Q: The target is interferon a3 from Pseudocrenilabrinae: MVTWTGLLFVLCGALTSALCCDWLTHYKQPSKEARDLLTLMGDQLTEQHPSGHPVRFPKHLYKQMRNSEVESKLVFIRDSLQLIFCLYRHDNLSAAPWGADKTEGFLTVIHRQITELSACVSTNSPANSRLRSYYRTLANSTLSCSGCSTASWQLLRKETKLRLDQLELLVASIRVPASASRRRSAATQQQQQQQRDTDTISEDCF

The starting antibody Fv is: VH: QVQLQQSRAELARPGASVKMSCKASGYTGPFYLDQWVKQRPGQALEWIGYIIPYFNQTKNNQKFKDKATLTADKSSSTAYMQLSSLTSDDSAVYYCAREVGYQTYWGQGTTLTVSS VL: DIVLTQSPAILSVTPGDSVSLSCRASQSISNNLHWYQQRSHESPRLLITYANRSASGIPSRFSGNGSGTDFTLNINSVETEDFGMYFCQQDRRFSATFGGGTKLEIK

Structure prediction before any mutation:
């Protein structure tokens, strides 16, 4: 008789790697560590003022992601973390008032999550263009200035915190049991054209 | 299974430079971190620095800033460390280690002997 | 730099004994503490990551606990292959640092 454990192992091997993602059981610790480091970088990060956002996040895209399949959610999280890494490795971060050691700690924590997530997804496609555009605009608004201001550093940290909070909520939606009506075969990832023909490894992250 | 093969033992004179290699076999994907560690006989491990090849990101321990230069070749999955201006204090075993997620894979070490 | 102080420096035991190795940080490192084993003439081997998470393939007799500044590696029922050096490492703050080590030796 096939045990439940043996049956689950066979199904995991036949399904996408997203259903066997070890990162999902361990993500809370590095997520908290990243937010703690953002806190150490400066003044308290408070609620955003309702009078405006100098950089607008594509919230419709995020809403679409909350309703998407698990692998799509994991790809979005991986892509977001890659773009955040690119943002904080920017050369002008050397001028940040909090010091290189905190930036380095943050980069390391983000990178570890990227490496774990890479084992969870089967494709290496470019990030959504609206997501890339958001991070490009954020970089231009906060990191293109000579001798960047206190306001620019606070905007960078605030937006980063908001994005990390969104990613944690997205992970929580994965950990809620999926309905029985969800597709259980690789066929739900039907025809995905090869995305490796793009410059996804380019050092121009945006 | 990821395996790291380091270059063979080196014998060098004071003032010279040496370049060590660390080649990985087994697929890790494009995201990994290679770090380098020094260990003198009977001593604790000493962190030298790391490189993240995908992002071309490096970081050195300040103690090794002018001593060690870290580079990588993504296409061959090989990390390199060059040690310059060698002294007898540089005689040690040098390890590379690759981090992928929460796993860390270690090379066998390269012994460097610096003698006049 | 964060200093990691390991105690005892040498721990002499008989196979079958259960032991605890201590690592104390000079300032809080949350749970960014990793434990390595190094047998004689071998490279280091990761045992425990993030204070209490076992690395892949590590026997269940190894466990870790602690947070902040005080951390412990536990070895329940020491086996003959367990003799060697044990190091803690932190990577909360760069530069990453290692402790001085505890030598586990046969009594």
């Amino acid at each position: 008789m096939v045990t439940w454990t043996g049956l689950l192992f066979v199904l995991c091997g036949a399904l996408t790697s997203a259903l066997c993602c070890d990162w999902l059981t361990h993500y809370k610790q590095p997520s908290k560590e990243a937010r703690d480091l953002l806190t150490l970088m400066g003044d308290q990060l408070t609620e955003q003022h309702p009078s405006g956002h100098p950089v607008r996040f594509p919230k419709h895209l995020y809403k679409q992601m909350r309703n998407s399949e698990v692998e799509s959610k994991l790809v979005f999280i991986r892509d977001s973390l890659q773009l955040i890494f690119c943002l904080y490795r920017h050369d002008n971060l050397s001028a940040a008032p909090w010091g290189a050691d905190k930036t380095e700690g943050f980069l390391t924590v983000i990178h570890r999550q990227i490496t774990e997530l890479s084992a969870c997804v089967s494709t290496n496609s470019p990030a959504n263009s609206r997501l890339r555009s958001y991070y490009r605009t954020l970089a231009n608004s906060t990191l293109s200035c000579s001798g960047c201001s206190t306001a620019s550093w606070q905007l960078l940290r605030k937006e980063t915190k908001l994005r990390l909070d969104q990613l944690e909520l997205l992970v929580a939606s994965i950990r809620v049991p999926a309905s029985a009506s969800r597709r259980r075969s690789a066929a739900t990832q039907q025809q995905q054209q090869q995305q490796r023909d793009t410059d996804t490894i380019s050092e121009d992250c945006f | 299974q990821v395996q790291l093969q380091q270059s063979r033992a080196e014998l060098a004179r004071p003032g010279a430079s040496v370049k060590m290699s660390c080649k990985a076999s087994g697929y890790t994907g494009p995201f990994y971190l290679d770090q380098w560690v020094k260990q003198r006989p009977g001593q604790a491990l000493e962190w030298i620095g790391y490189i993240i090849p995908y992002f071309n990101q490096t970081k050195n321990n300040q103690k090794f800033k002018d001593k060690a230069t870290l580079t990588a070749d993504k296409s061959s999955s090989t990390a390199y460390m060059q040690l310059s201006s060698l002294t007898s204090d540089d005689s040690a075993v040098y390890y590379c280690a690759r981090e992928v997620g929460y796993q860390t894979y270690w090379g066998q070490g390269t012994t460097l002997t610096v003698s006049s | 730099d964060i200093v990691l102080t390991q105690s005892p420096a040498i721990l002499s035991v008989t196979p079958g004994d259960s032991v605890s190795l201590s690592c104390r940080a000079s300032q809080s490192i949350s749970n960014n503490l990793h434990w390595y084993q190094q047998r004689s003439h071998e490279s280091p081997r990761l045992l425990i990551t993030y204070a209490n998470r076992s690395a892949s393939g590590i026997p269940s007799r190894f466990s870790g606990n602690g947070s902040g500044t005080d951390f412990t590696l536990n070895i329940n029922s020491v086996e003959t292959e367990d003799f060697g050096m044990y190091f803690c490492q932190q990577d909360r703050r760069f530069s990453a640092t290692f402790g001085g080590g505890t030598k586990l030796e046969i009594k």

A: All structures and binding changes here are a computational model's predictions, not observations.

Q: Numbering each chain sequentially, what does VH N56D/G101Y do?

A: The start has no reliable placement on the target, so the old contacts in CDR-H2 and CDR-H3 are unknown. This design scores below the start, which remains the running best. Its placement is also uncertain, so contacts cannot explain why.

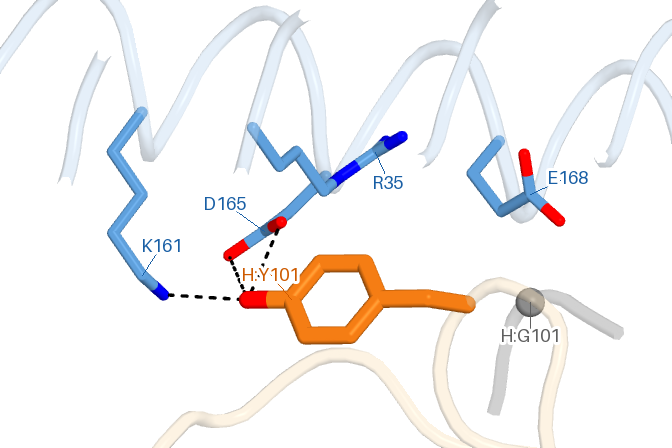
VH G101Y overlaid near target R35, K161, D165 and E168, with the old side chain gray, the new orange and the target blue. Only one of the repeated predictions is pictured each time, with dashes for its possible hydrogen bonds; the text goes by what most predictions agree on, which may be fewer bonds.

Q: What about VH L33Y/F55W?

A: These CDR-H1 and CDR-H2 residues have no known partners in the start. Predicted binding is weaker, and both swaps are dropped. Again no dependable structure offers a reason.

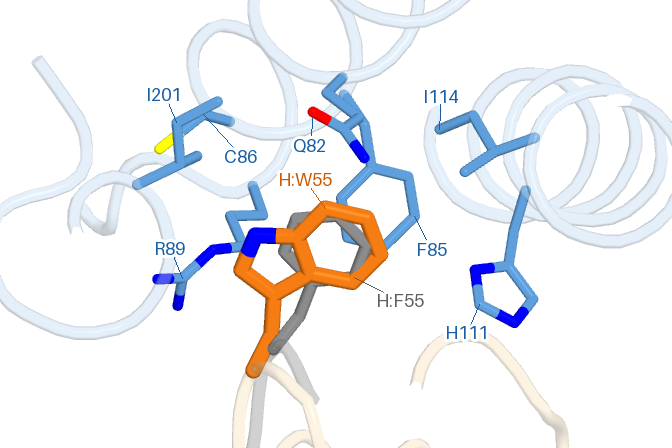
VH F55W with target Q82, F85, C86 and H111.

Q: And VH G29N with VL F94T?

A: The old contacts, in CDR-H1 and CDR-L3, are likewise unknown. Predicted affinity increases greatly, making this the running best. The Fv now has a defined placement: VH N29 hydrogen-bonds to the backbone of target S118, and VL T94 rests against target D101 and E104. A small polar residue may suit that acidic patch better than phenylalanine, though neither swap can be credited alone.

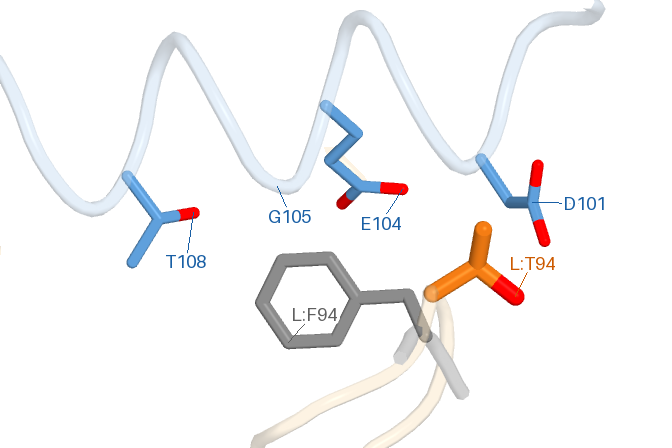
VL F94T with target D101, E104, G105 and T108.

Q: How does VH Y32K/Y54S fare?

A: VH Y32 in CDR-H1 grazes target H111 and T115, and VH Y54 in CDR-H2 grazes target Q82. Computed binding goes down sharply, so both tyrosines stay. The placement becomes uncertain again. One or both rings may support the loops, since such light contacts hardly explain the loss.

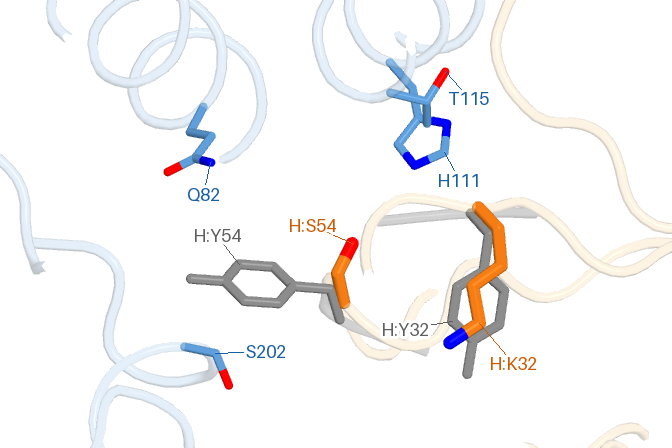
VH Y32K/Y54S overlaid near target Q82, H111, T115 and S202.

Q: What happens with VH Q57Y?

A: This CDR-H2 glutamine lies against target F85. The design scores far above the running best and replaces it. The tyrosine reaches target F85, R89 and L107, while hydrogen bonds appear from VH Y50 to target T108 and from the VH F55 backbone to target R89. The ring probably covers this largely hydrophobic patch better than an amide can.

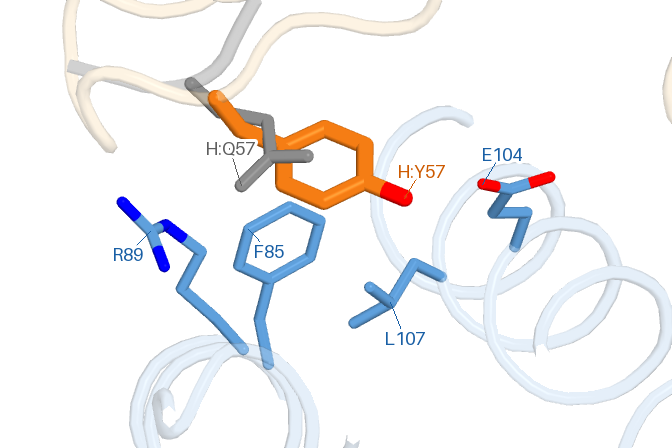
VH Q57Y with target F85, R89, E104 and L107.

Q: And VL S30Y?

A: This CDR-L1 serine has no consistent partner. Predicted binding is about the same, so serine stays. The tyrosine only brushes target Q29, and VL R53 gains a hydrogen bond to target H26. The ring likely buries too little surface to matter.

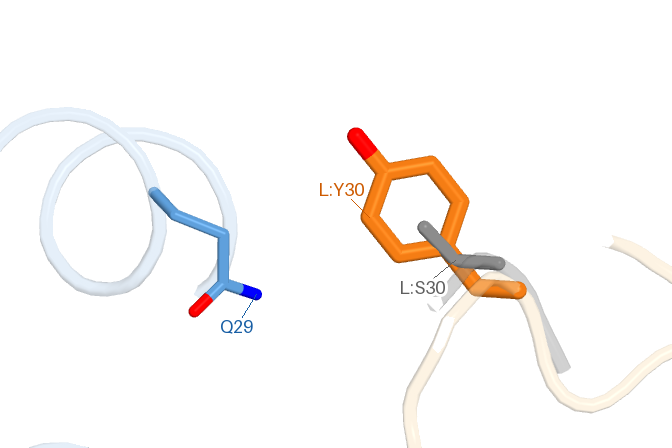
VL S30Y with target Q29.

Q: What of VH Y57R with VL T94S?

A: VH Y57 covers target F85, R89 and L107, and VL T94 meets target D101 and E104. The pair is predicted to impair binding and is dropped. The Fv sits differently, with VH R57 beside target Q29 and salt-bridged to E33, and VL S94 against target E116. The new charge pair apparently cannot replace the lost packing.

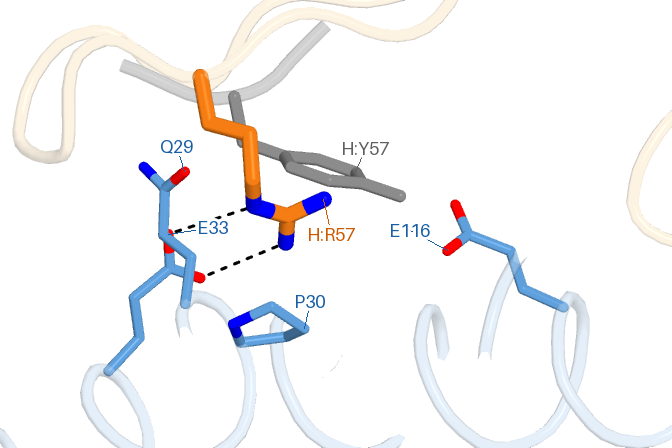
VH Y57R overlaid near target Q29, P30, E33 and E116.

Q: What does VH Y50F do?

A: This CDR-H2 tyrosine hydrogen-bonds to target T108. Computed binding holds level, and the swap is not kept. Lacking the hydroxyl, phenylalanine only skims T108, while VH Y102 gains a hydrogen bond to target E116. The lost bond seems dispensable or compensated.

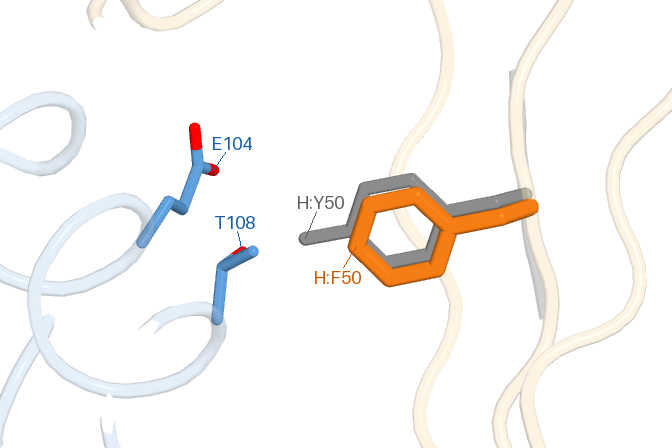
VH Y50F with target E104 and T108.

Q: And VH L33I with VL N31R?

A: VH L33 lightly touches target H111, and VL N31 in CDR-L1 hydrogen-bonds to target Q29. Predicted affinity decreases, so neither swap carries forward. Isoleucine sits against H111, and arginine meets Q29 without the hydrogen bond. Losing that bond may be the cost, but the swaps are not separated.

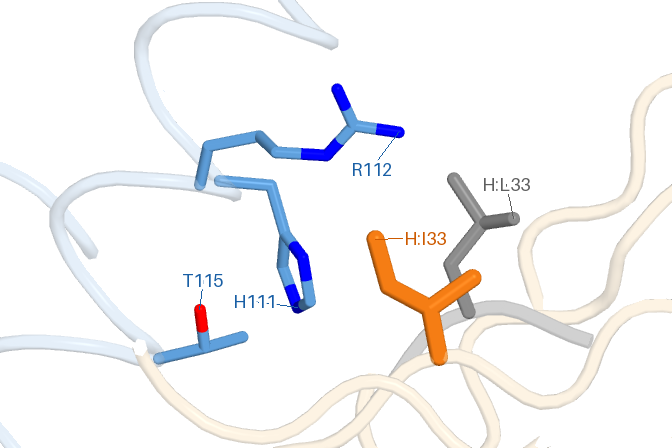
VH L33I with target H111, R112 and T115.

Q: How about VL S30A?

A: The serine still lacks a stable contact. The design scores about level with the running best, which stands. Alanine finds no steady partner either, suggesting the hydroxyl contributes little here.

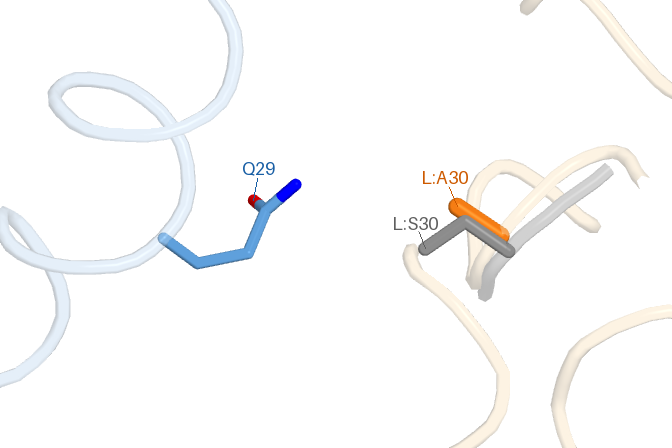
VL S30A with target Q29.

Q: What comes of VH I52W with VL R53N?

A: VH I52 in CDR-H2 nestles against target F85 and H111, and VL R53 in CDR-L2 against target H26. Predicted binding is much weaker, and the pair is discarded. Tryptophan keeps only H111, and asparagine has no lasting contact. The Fv shifts, losing hydrogen bonds to target S118, T108 and T115. Tryptophan may be too bulky, asparagine too short, or both.

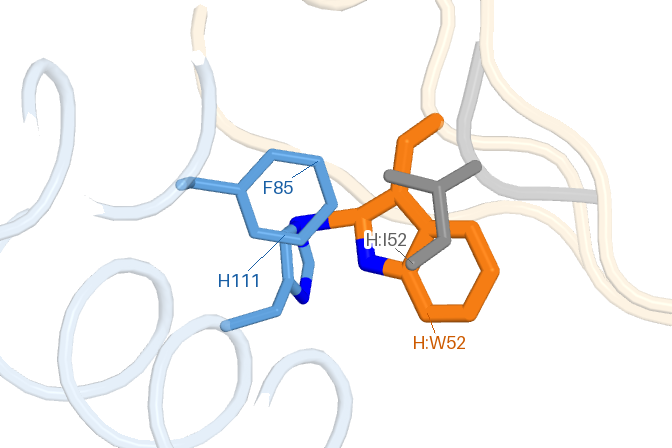
VH I52W with target F85 and H111.

Q: And VL D91Y/R92H?

A: These CDR-L3 residues form salt bridges with target R112 and E33, respectively. Predicted affinity is essentially unchanged, so the running best stays. Both new residues hydrogen-bond to target R112 through their backbones, and the tyrosine meets target T108. VH E99 loses its salt bridge to R112 and VH Y50 its bond to T108, while VH F31, L33 and Y54 gain contacts. Gains and losses plausibly cancel.

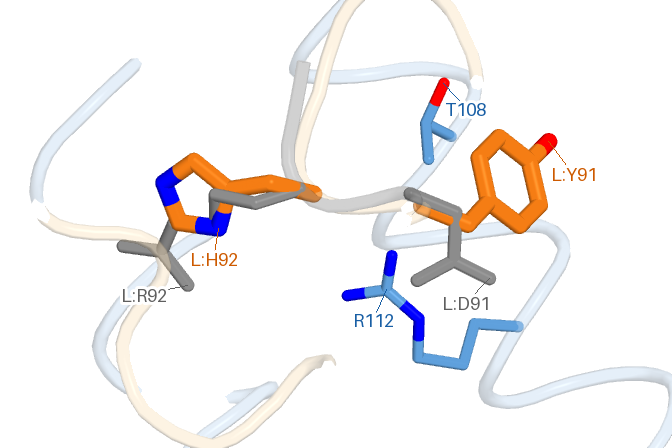
VL D91Y/R92H overlaid near target T108 and R112.

Q: What about VH V100G with VL N32Y?

A: VH V100 in CDR-H3 grazes target T115, and VL N32 in CDR-L1 grazes target E33 and R112. Computed binding goes up, and this becomes the running best. Glycine still grazes T115, while tyrosine lies against E33 and R112 and hydrogen-bonds to E33.

The Fv shifts: VH N29 trades the backbone of target S118 for that of T115, VH F31 and L33 engage target H111, and the VH Y50 hydrogen bond and VH E99 salt bridge disappear. The tyrosine's reach may help, as may the room glycine leaves.

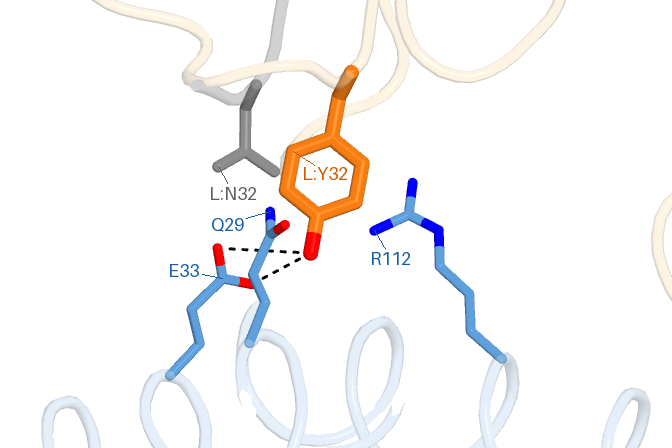
VL N32Y with target Q29, E33 and R112.

Q: How does VL Y50M fare?

A: This CDR-L2 tyrosine hydrogen-bonds to target E116. Predicted binding hardly moves, so tyrosine stays. Methionine leans on target R112, and VL Y32 loses its packing and VL D91 a backbone bond. New contacts, from VH Y57 to target R89 and VL S30 to target E33, may compensate.

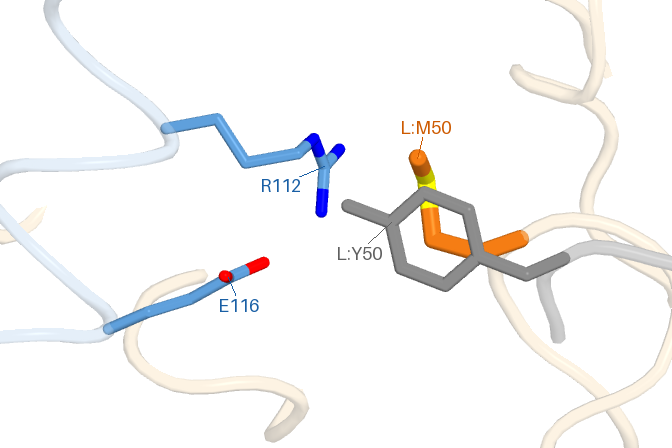
VL Y50M with target R112 and E116.

Q: And VH Y102L?

A: This CDR-H3 tyrosine contacts target D22 and E116, hydrogen-bonding to the latter. The design scores on a par with the running best and is not adopted. Leucine touches both residues, but neither it nor VL Y50 hydrogen-bonds to E116. Covering this spot may matter more than bonding to it.

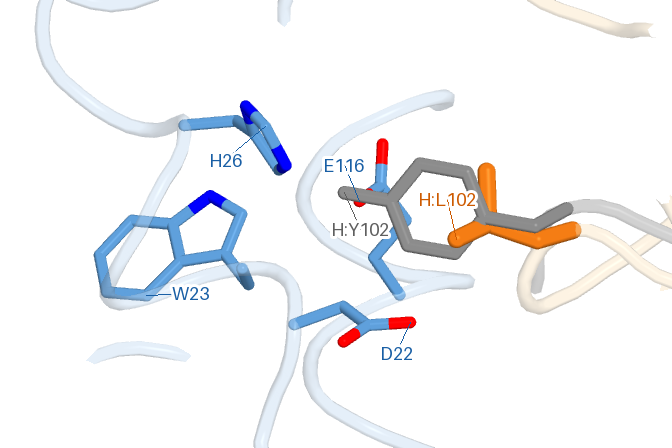
VH Y102L with target D22, W23, H26 and E116.

Q: Which design is best overall?

A: The one carrying VH G29N/Q57Y/V100G and VL N32Y/F94T, which scores far above the start and has a confidently modelled interface: VH: QVQLQQSRAELARPGASVKMSCKASGYTNPFYLDQWVKQRPGQALEWIGYIIPYFNYTKNNQKFKDKATLTADKSSSTAYMQLSSLTSDDSAVYYCAREGGYQTYWGQGTTLTVSS VL: DIVLTQSPAILSVTPGDSVSLSCRASQSISNYLHWYQQRSHESPRLLITYANRSASGIPSRFSGNGSGTDFTLNINSVETEDFGMYFCQQDRRTSATFGGGTKLEIK

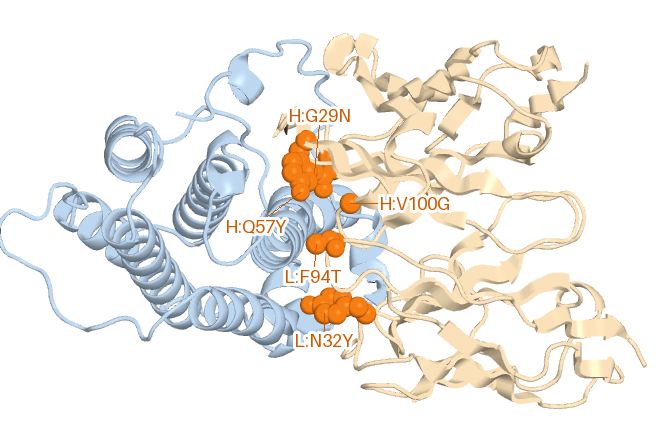
The final complex, target pale blue and binder pale orange, with side chains that differ from the start as orange spheres.

Q: What does this target want from a binder?

A: The predictions most clearly favor an aromatic ring at VH 57, against target F85 and L107. Nearby, the hydrophobic VH F31, L33, I52 and F55 surround target H111. From paired swaps, they also favor asparagine at VH 29 for a bond to the target backbone, glycine at VH 100, threonine at VL 94 by target D101 and E104, and tyrosine at VL 32 across target E33 and R112.

VH K59 and VL D91 form salt bridges with target E104 and R112, though the latter bridge appears replaceable. VL 30, VL 50, VH 50 and VH 102 tolerate the swaps tried, without gain.

Also from pairs, the predictions disfavor removing the rings at VH 32 and 54, enlarging VH 52 while shortening VL 53, and placing arginine at VH 57 or VL 31. Overall, they seem to reward well-fitted packing more than any single hydrogen bond or charge pair.